# Side-chain substitutions in an antibody Fv modelled against S23 ribosomal protein

A lone histidine supplies the only aromatic ring in a helical site of the S23 ribosomal protein from Cyanobacterium aponinum, where charged side chains mingle with leucines and methionines. This protein was the target for an antibody Fv.

Target sequence: MLVKKYLLKISDKGGRNHLGDYIRHLSMANGSLKELETHLMIVGRLGYLKEQELKVTLNKCEEIGRMLHSLIEKLSQNKKG

Starting Fv: VH: DVQLKQSGPGLVQPSQSLSITCTVSGFSLTSYDVHWVRQSPGKGLEWLGVIYYYGGTRYNAAFISRLTISKDNSKSQVFFKMNSLQANDTGIYYCGRQGSTSGITYWGQGTSVTVSS VL: DIQMTQTTSSLSASLGDRVTISCRASQDVLFRLNWYQQKPDGTVKLLIYYASLLQSGVPSRFSGSGSGTDYSLTISNLEQEDIATYFCQQGDSYPYTFGGGTKLEIK

A model of the two together, with the target as the first chain:
Amino acid sequence: MLVKKYLLKISDKGGRNHLGDYIRHLSMANGSLKELETHLMIVGRLGYLKEQELKVTLNKCEEIGRMLHSLIEKLSQNKKG
Amino acid sequence: DVQLKQSGPGLVQPSQSLSITCTVSGFSLTSYDVHWVRQSPGKGLEWLGVIYYYGGTRYNAAFISRLTISKDNSKSQVFFKMNSLQANDTGIYYCGRQGSTSGITYWGQGTSVTVSS
Amino acid sequence: DIQMTQTTSSLSASLGDRVTISCRASQDVLFRLNWYQQKPDGTVKLLIYYASLLQSGVPSRFSGSGSGTDYSLTISNLEQEDIATYFCQQGDSYPYTFGGGTKLEIK
């Protein structure tokens, strides 16, 4: 879902410098992930999630965050070339 | 069992380089990030940097001009090298694994480093 | 850099007591607050992550709470093995930073 929406945003920008725009959108995705993690903690404290469910979901968010960081770093290195 | 074992010198002369090898077992360096943290009498615990599972690095800006972290995945080793040591670099240096949680889950035993004139 | 303050540098308590160790961040760290235990021999382990989530293998007498800039670690039913120094650490922004530590002694 999130990745599909992100790809649709990139396709709507036309033929300009898509690498720079892509890096910006990946950085926005990191910000959204941080917001999601914060909301998950709030939802867990309100009792809507079991602690184990919260741990599993936060773990997946951390993994996605590492993947996003890796991709941004590699794309930024290519932009230098 | 997850273990991080550290080796390196205990006594370093001023302006020399510090090299520490963190040898890991019970996990793959291609799956987990490794952080470096030091503890000094004057400044307590300081985060120095990280090498990510995919090989990228990030450093504390205060150390970036003299610190290099690298690894050899096939040997299960992470290498820490810091140049131009001074007396205030005296302390205990730790490597630690960060996995799927936000914290440094497993820590090495520490390498005590004394910089003396 | 985010400054982490533990105002109590040392604390004495009796076996079986309940103690609370405070940690304040200079800005909101959005629950990205970890607690570590350093034993007298220098060994360190993670106790709490995301402010309140207990790390696997850590006894349930340890708990974390707080939000925003104010966080705390509570240790109930103190045992002899709890003699250690306790550090908070924020994981919200680089560089990651630690509190000054709270040394716990059992009288």

All structures were predicted, and every effect came from comparing modelled interfaces rather than from measurement. Each mutant was built on and compared with the baseline, the best design up to that point. Binder residues are marked VH or VL, and unmarked residues belong to the target. Numbering is sequential along each chain and follows no antibody scheme.

## The VH loops

The first mutant combined VH Tyr53 to Leu and VH Tyr54 to Phe in CDR-H2 with VH Gly99 to Asn in CDR-H3, and the predicted effect was stronger binding. The starting Fv had no reliable placement on the target. Now VH Leu53 lay against Arg66, Met67 and Ser70, while VH Phe54 touched the latter two and made a backbone hydrogen bond to Ser70. VH Asn99 only grazed Glu62 and Arg66. Less polar side chains may have suited the methionine's surroundings, although no substitution was isolated. This mutant became the baseline.

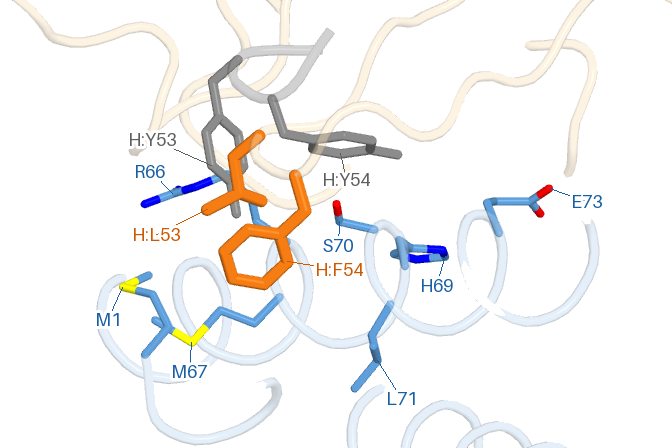
VH Tyr53 to Leu and VH Tyr54 to Phe near Arg66, Met67 and Ser70, with old side chains gray, new ones orange and target residues blue. The close-ups each come from a single predicted structure, whose polar contacts are dashed; the text counts only contacts that most of the models share.

## CDR-L1, CDR-L2 and the VH loops

With VL Arg32 to Gly, the modelled interaction lost much of its strength against the baseline. This CDR-L1 arginine had formed a salt bridge with Glu37, rested against Lys34, and hydrogen-bonded to Thr38 and the Lys34 backbone. Glycine has no side chain to do this work, which probably explained why the Fv could no longer be placed with confidence.

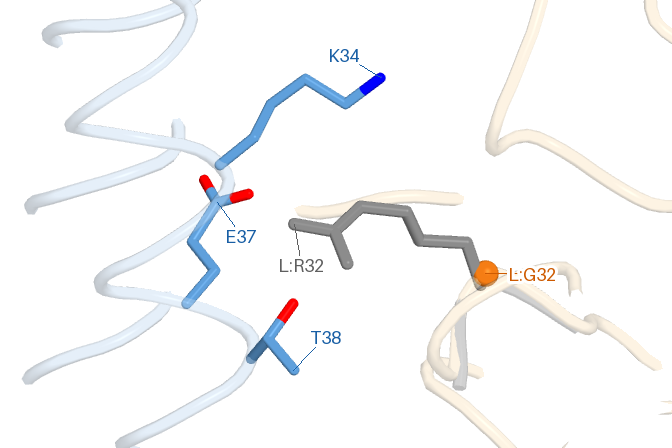
VL Arg32 to Gly beside Lys34, Glu37 and Thr38, overlaid on the earlier pose.

When introduced together, VH Ser100 to Asp, VL Leu53 to Gln and VL Leu54 to Tyr severely impaired predicted binding. In the baseline, VL Leu53 lay against the target's Glu51, Leu54 and Lys55, and backbone hydrogen bonds joined VH Ser100 to Glu62 and VL Leu54 to Lys55. The mutant gave no dependable complex. A carboxylate near Glu62 or the loss of nonpolar contact in CDR-L2 could have been responsible.

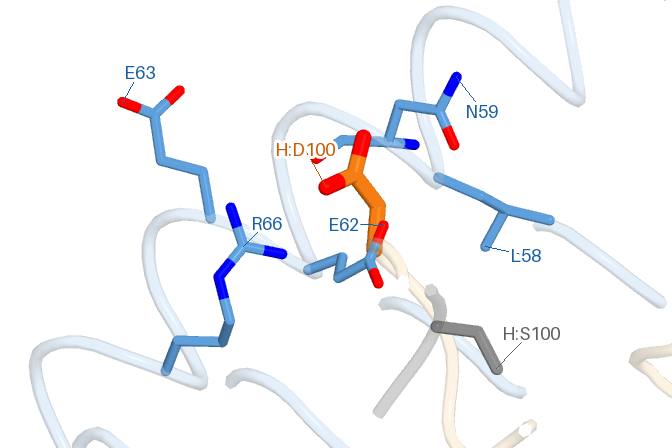
VH Ser100 to Asp near Glu62, Glu63 and Arg66, overlaid on the earlier pose.

With VH Asp33 to Trp, VH Leu53 to Ser and VL Ala51 to Glu, the computed association seemed to deteriorate sharply. VH Asp33 had contacted Arg66, VH Leu53 had covered Arg66, Met67 and Ser70, and VL Ala51 had brushed Arg45. The new arrangement was too uncertain to interpret, leaving lost leucine packing, tryptophan bulk and the added glutamate as possible causes.

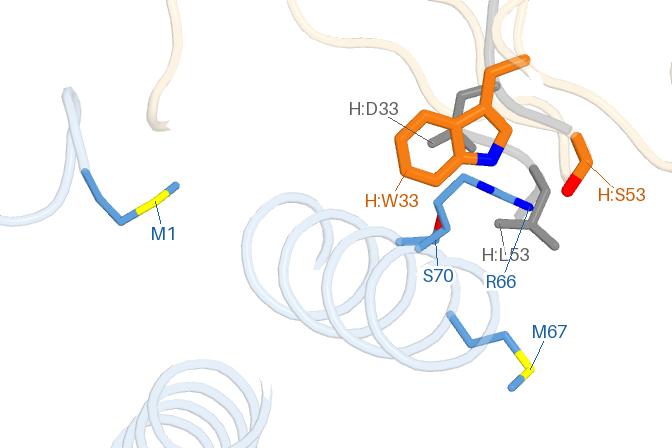
VH Leu53 to Ser and VH Asp33 to Trp near Arg66, Met67 and Ser70.

For VH Asp33 to Phe, VH Ser100 to Arg and VL Leu54 to Asn, the model expected binding to rise. VH Phe33 in CDR-H1 reached His69 as well as Arg66, both plausible partners for an aromatic ring. VH Arg100 exchanged the serine's backbone bond to Glu62 for a salt bridge with Glu37 and contact with Gly65, while VL Asn54 retained the backbone bond to Lys55.

CDR-H2 also adjusted. VH Tyr52 gained a hydrogen bond to His69, and VH Phe54 reached Lys74 as its backbone bond to Ser70 passed to VH Leu53. Links from VH Thr57 to Gln77 and VH Arg58 to Glu73 disappeared. All three substitutions entered the baseline, their separate contributions unresolved.

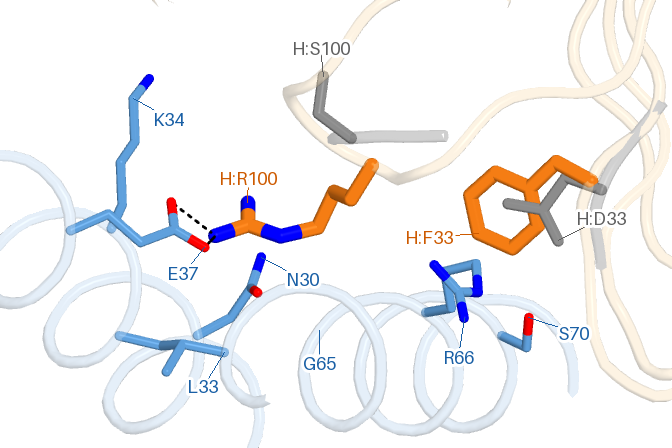
VH Ser100 to Arg and VH Asp33 to Phe near Glu37, Gly65 and Arg66, with the old binder overlaid on the new pose.

Swapped into this baseline, VL Arg32 to Tyr impaired predicted binding. Tyrosine preserved the packing and hydrogen bond at Lys34 and removed a positive charge from beside that lysine. However, it lost the Thr38 bond and offered Glu37 only a neutral hydrogen bond. Elsewhere, VH Tyr52 lost its bond to His69, and new VH salt bridges to Glu62 and Glu73 did not compensate. Together with the glycine result, this suggested that arginine's charge and multiple hydrogen-bond donors mattered.

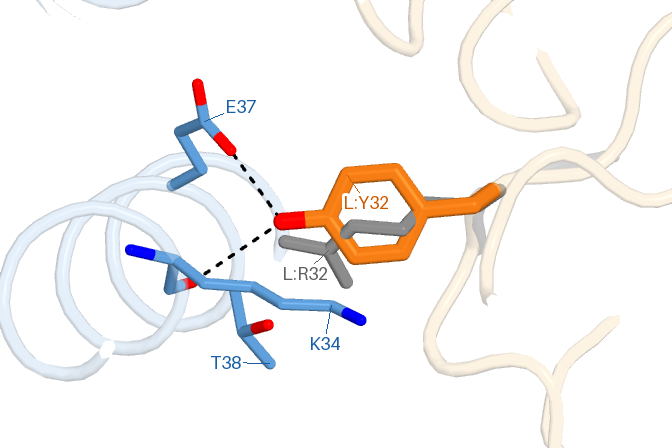
VL Arg32 to Tyr beside Lys34, Glu37 and Thr38.

The predicted effect of VH Leu53 to His, VH Arg100 to Asn and VL Leu53 to Phe was far weaker binding. No trustworthy pose remained. Asparagine could not reproduce the salt bridge to Glu37, and rings may have fitted poorly where the leucines had met the Met67 and Lys55 surfaces. The baseline was retained.

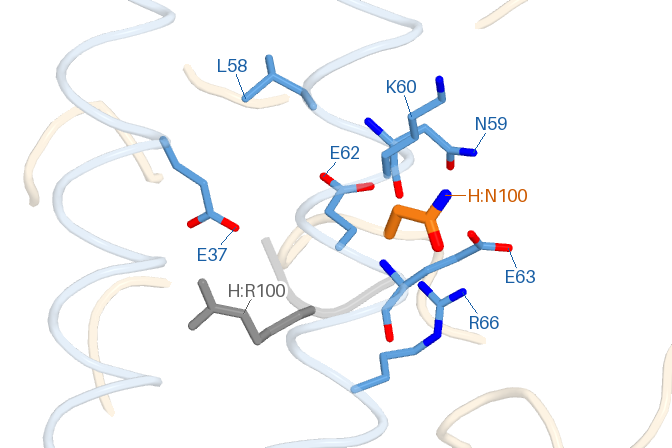
VH Arg100 to Asn near Glu37, Glu62 and Arg66, overlaid on the earlier pose.

## The surfaces around Met41 and Met67

The modelled interaction of the VL Tyr50 to His mutant lost a great deal of strength. The CDR-L2 tyrosine had hydrogen-bonded to Glu37 while lying against Met41 and Leu58, and without it the Fv had no settled position. Shorter and more polar, histidine probably could not serve both the carboxylate and the hydrophobic patch.

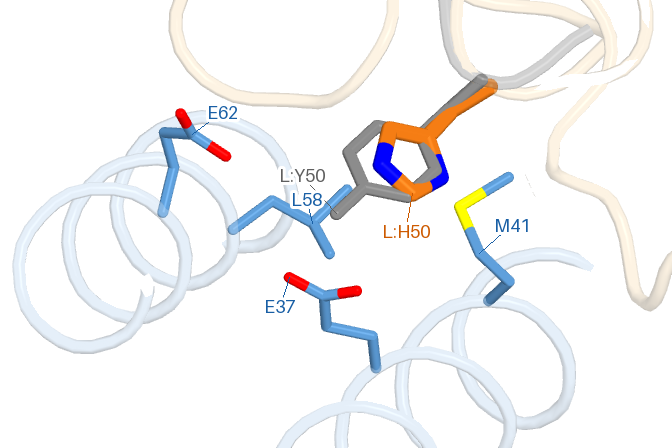
VL Tyr50 to His among Glu37, Met41, Leu58 and Glu62.

When introduced into the baseline, VH Leu53 to Glu, VH Phe54 to Gly and VL Leu30 to Ile greatly impaired predicted binding. The complex could not be modelled reliably. A charge had replaced the leucine beside Met67, and the ring covering Ser70, Leu71 and Lys74 was gone. These seemed likelier causes than the conservative change at VL Leu30, which had only skimmed Lys34 and Thr38.

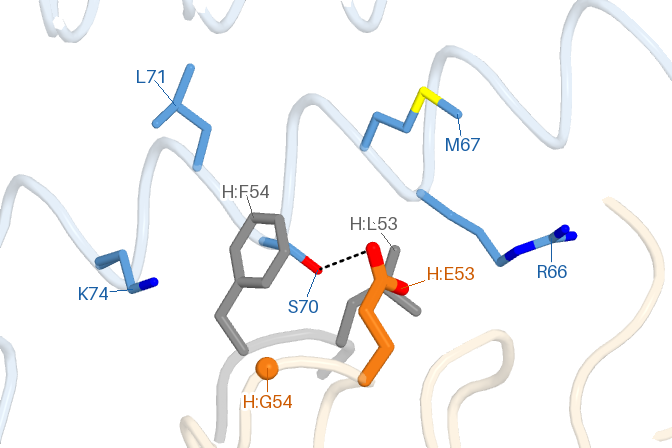
VH Leu53 to Glu and VH Phe54 to Gly near Met67, Ser70, Leu71 and Lys74.

With VL Phe31 to Val, the computed association seemed to deteriorate. Phenylalanine had spanned Thr38, Met41, Ile42 and Arg45, about two helical turns, whereas valine reached only Met41. A new contact between VL Leu53 and Met41 did not make up the difference. The position apparently required breadth as well as hydrophobicity.

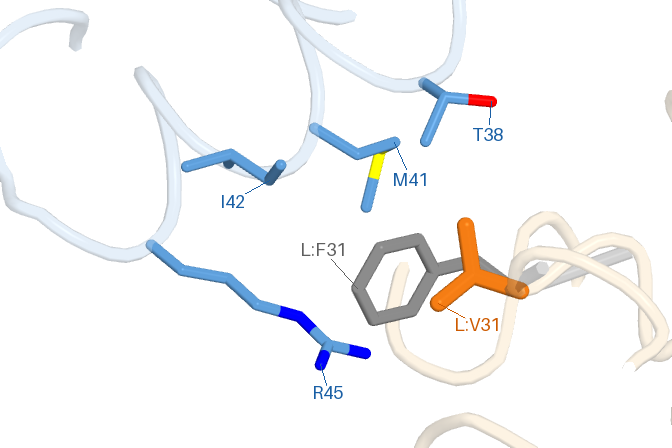
VL Phe31 to Val beside Thr38, Met41, Ile42 and Arg45.

For VH Tyr52 to Leu, the model expected binding to rise. Leucine gave up the hydrogen bond to His69 but still nestled against His69, Ser70 and Glu73. VL Tyr94 in CDR-L3 now touched and hydrogen-bonded to the histidine, and VL Tyr50 gained packing against Glu37. The smaller side chain may have let VL Tyr94 take over the polar role. The substitution was carried forward.

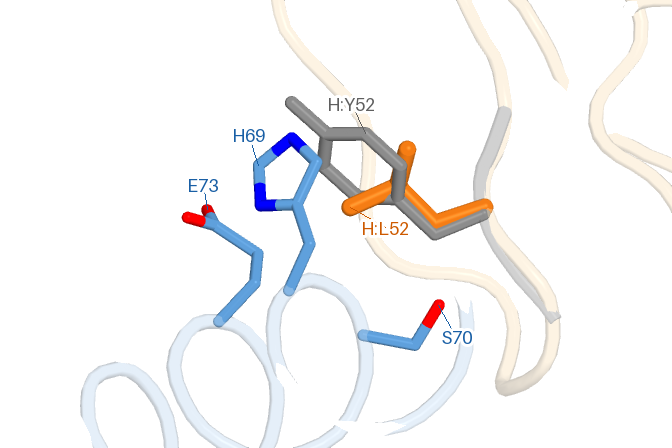
VH Tyr52 to Leu beside His69, Ser70 and Glu73.

Swapped into the new baseline, VH Arg58 to Lys, VL Phe31 to Gln and VL Tyr50 to Ile sharply reduced predicted binding. No convincing placement emerged. VH Arg58 had made only glancing contact with His69 and Glu73, whereas both VL rings had covered Met41 and its neighbours. Their removal was the more plausible cause, consistent with the earlier single substitutions.

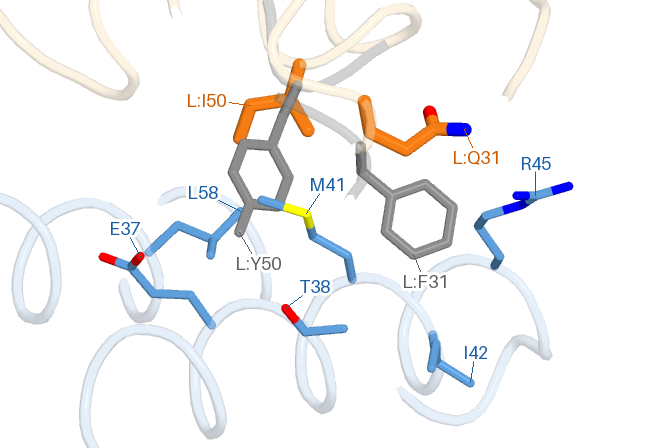
VL Tyr50 to Ile and VL Phe31 to Gln near Glu37, Met41, Ile42 and Leu58.

## CDR-L1 and CDR-H2 along the helices

The predicted effect of VL Leu30 to Phe was weaker binding. Leucine had lightly touched Lys34 and Thr38, and phenylalanine merely brushed Thr38. The larger ring found no additional packing, but so small a contact change did not explain the decline.

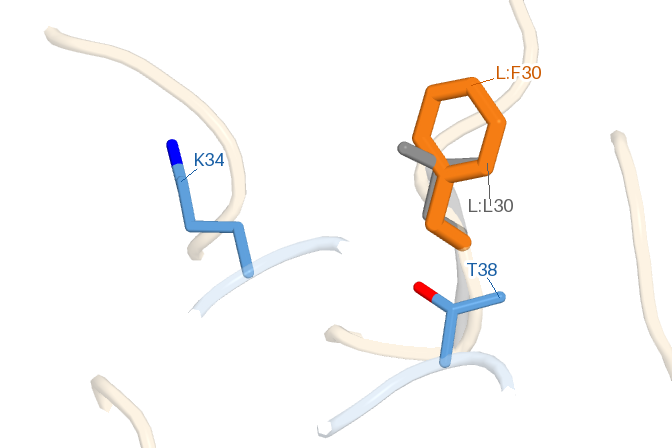
VL Leu30 to Phe near Lys34 and Thr38.

The modelled interaction of the VH Phe54 to Tyr mutant kept roughly the strength of the baseline. The ring stayed against Ser70, Leu71 and Lys74 but left Met67. VH Asn99 gained contacts with Glu62 and Arg66, and VH Arg100 regained a salt bridge to Glu37, while VL Tyr50 lost its packing there. These shifts may have cancelled out, and phenylalanine was kept.

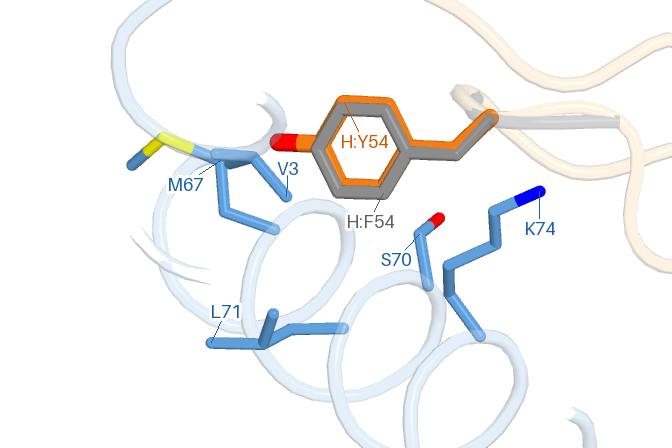
VH Phe54 to Tyr near Met67, Ser70, Leu71 and Lys74.

When introduced alone, VH Thr57 to Val had no appreciable effect on predicted binding. Both of these similarly shaped side chains scarcely reached Glu73, so the hydroxyl appeared dispensable in this baseline. The substitution was not adopted.

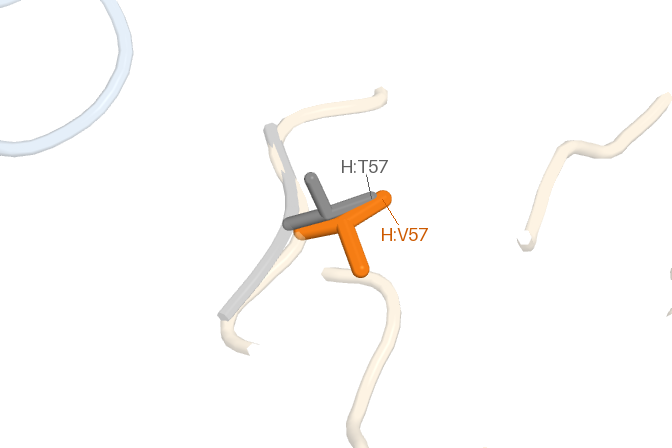
VH Thr57 to Val, with no target residue close enough to be drawn.

## The CDR3 loops and their surroundings

With VH Phe33 to Asn, VL Tyr49 to Trp and VL Asp92 to Thr, the computed association seemed to deteriorate greatly. VH Asn33 lost His69 and only grazed Arg66, and VL Thr92 lost the aspartate's salt bridge and backbone hydrogen bond to Lys34. The framework tryptophan settled against Lys55 and Leu58, where tyrosine had hardly reached Lys55. Elsewhere, links to Ser70 and Glu73 appeared, while contacts with Met67, Ile42 and Thr38 dropped away. The losses presumably outweighed the added packing, though no one substitution could be blamed.

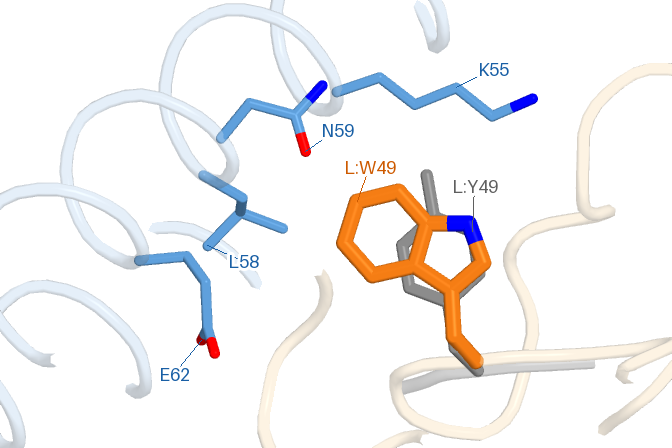
VL Tyr49 to Trp near Lys55, Leu58, Asn59 and Glu62.

For VH Ile104 to Ser, the model expected binding to rise. Neither residue made steady contact with the target, so the effect was probably indirect, perhaps through the conformation of CDR-H3. VH Arg100 gained salt bridges to both Glu37 and Glu62 and contact with Gly65, while VH Thr101 lost a hydrogen bond to Glu62. This mutant became the baseline.

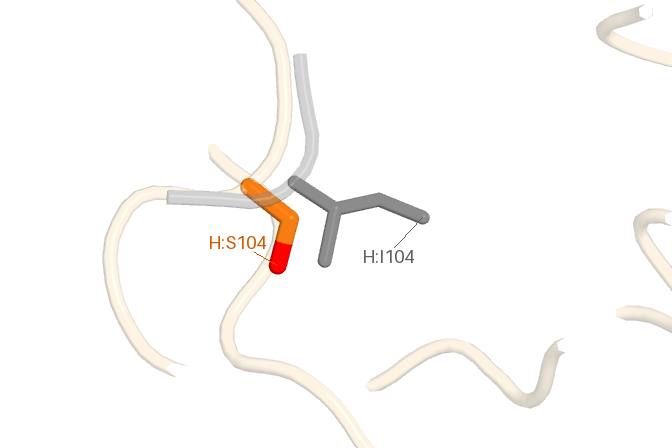
VH Ile104 to Ser, with no target residue near enough to be shown.

Swapped into that baseline, VH Leu52 to Tyr, VH Asn99 to Gly and VH Arg100 to Ser, all returns to starting residues, impaired predicted binding. VH Tyr52 touched Ser70 and Glu73 but missed His69, while VH Gly99 preserved the backbone bond to Arg66. VH Ser100 lay against Asn59 and Glu62 without either salt bridge, and VH Ser102 lost its hold on Glu62. Lost charge pairing and reduced histidine contact probably both contributed, and the baseline stood.

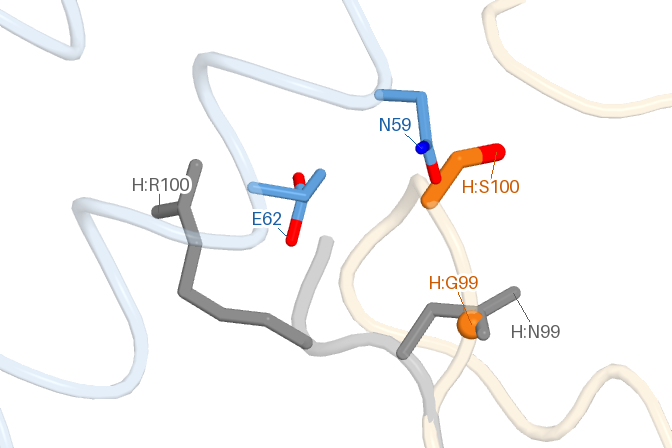
VH Arg100 to Ser and VH Asn99 to Gly near Asn59 and Glu62, with the old binder overlaid on the new pose.

## The whole interface

The best design was the baseline established by VH Ile104 to Ser. It also carried VH Phe33, VH Leu52, VH Leu53, VH Phe54, VH Asn99, VH Arg100 and VL Asn54. Its interface was modelled with confidence, and its predicted binding was far better than that of the starting Fv.

Final Fv: VH: DVQLKQSGPGLVQPSQSLSITCTVSGFSLTSYFVHWVRQSPGKGLEWLGVILLFGGTRYNAAFISRLTISKDNSKSQVFFKMNSLQANDTGIYYCGRQNRTSGSTYWGQGTSVTVSS VL: DIQMTQTTSSLSASLGDRVTISCRASQDVLFRLNWYQQKPDGTVKLLIYYASLNQSGVPSRFSGSGSGTDYSLTISNLEQEDIATYFCQQGDSYPYTFGGGTKLEIK

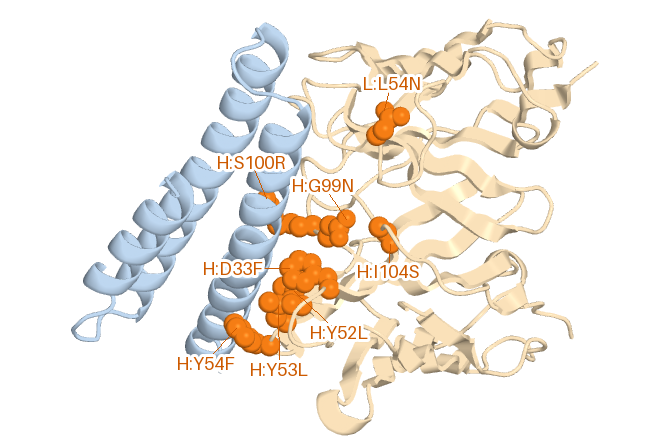
The final complex, with the target pale blue, the binder pale orange and side chains that differ from the start as orange spheres.

On the VL side, the predictions favored broad aromatic rings around Met41, with VL Phe31 spanning the helix and VL Tyr50 also hydrogen-bonding to Glu37. Beside them, they favored VL Arg32 for its bonds to Glu37 and Thr38. Single substitutions supported each of these choices, whereas VL Asp92 opposite Lys34 and VL Leu53 beside Lys55 were tested only in combinations.

On the VH side, they favored nonpolar cover from Arg66 to Lys74: VH Phe33, leucine over tyrosine at VH 52, leucine at VH 53, and either phenylalanine or tyrosine at VH 54. In CDR-H3, they favored VH Arg100 between Glu37 and Glu62, with serine over isoleucine at the noncontacting VH 104. The evidence for VH 33, VH 53 and VH 100 came from combined substitutions. The changes to avoid, as modelled, were shrinking the rings around Met41, removing the charged partners of Glu37 and Lys34, placing polar residues at VH 53, and enlarging VL Leu30 to phenylalanine.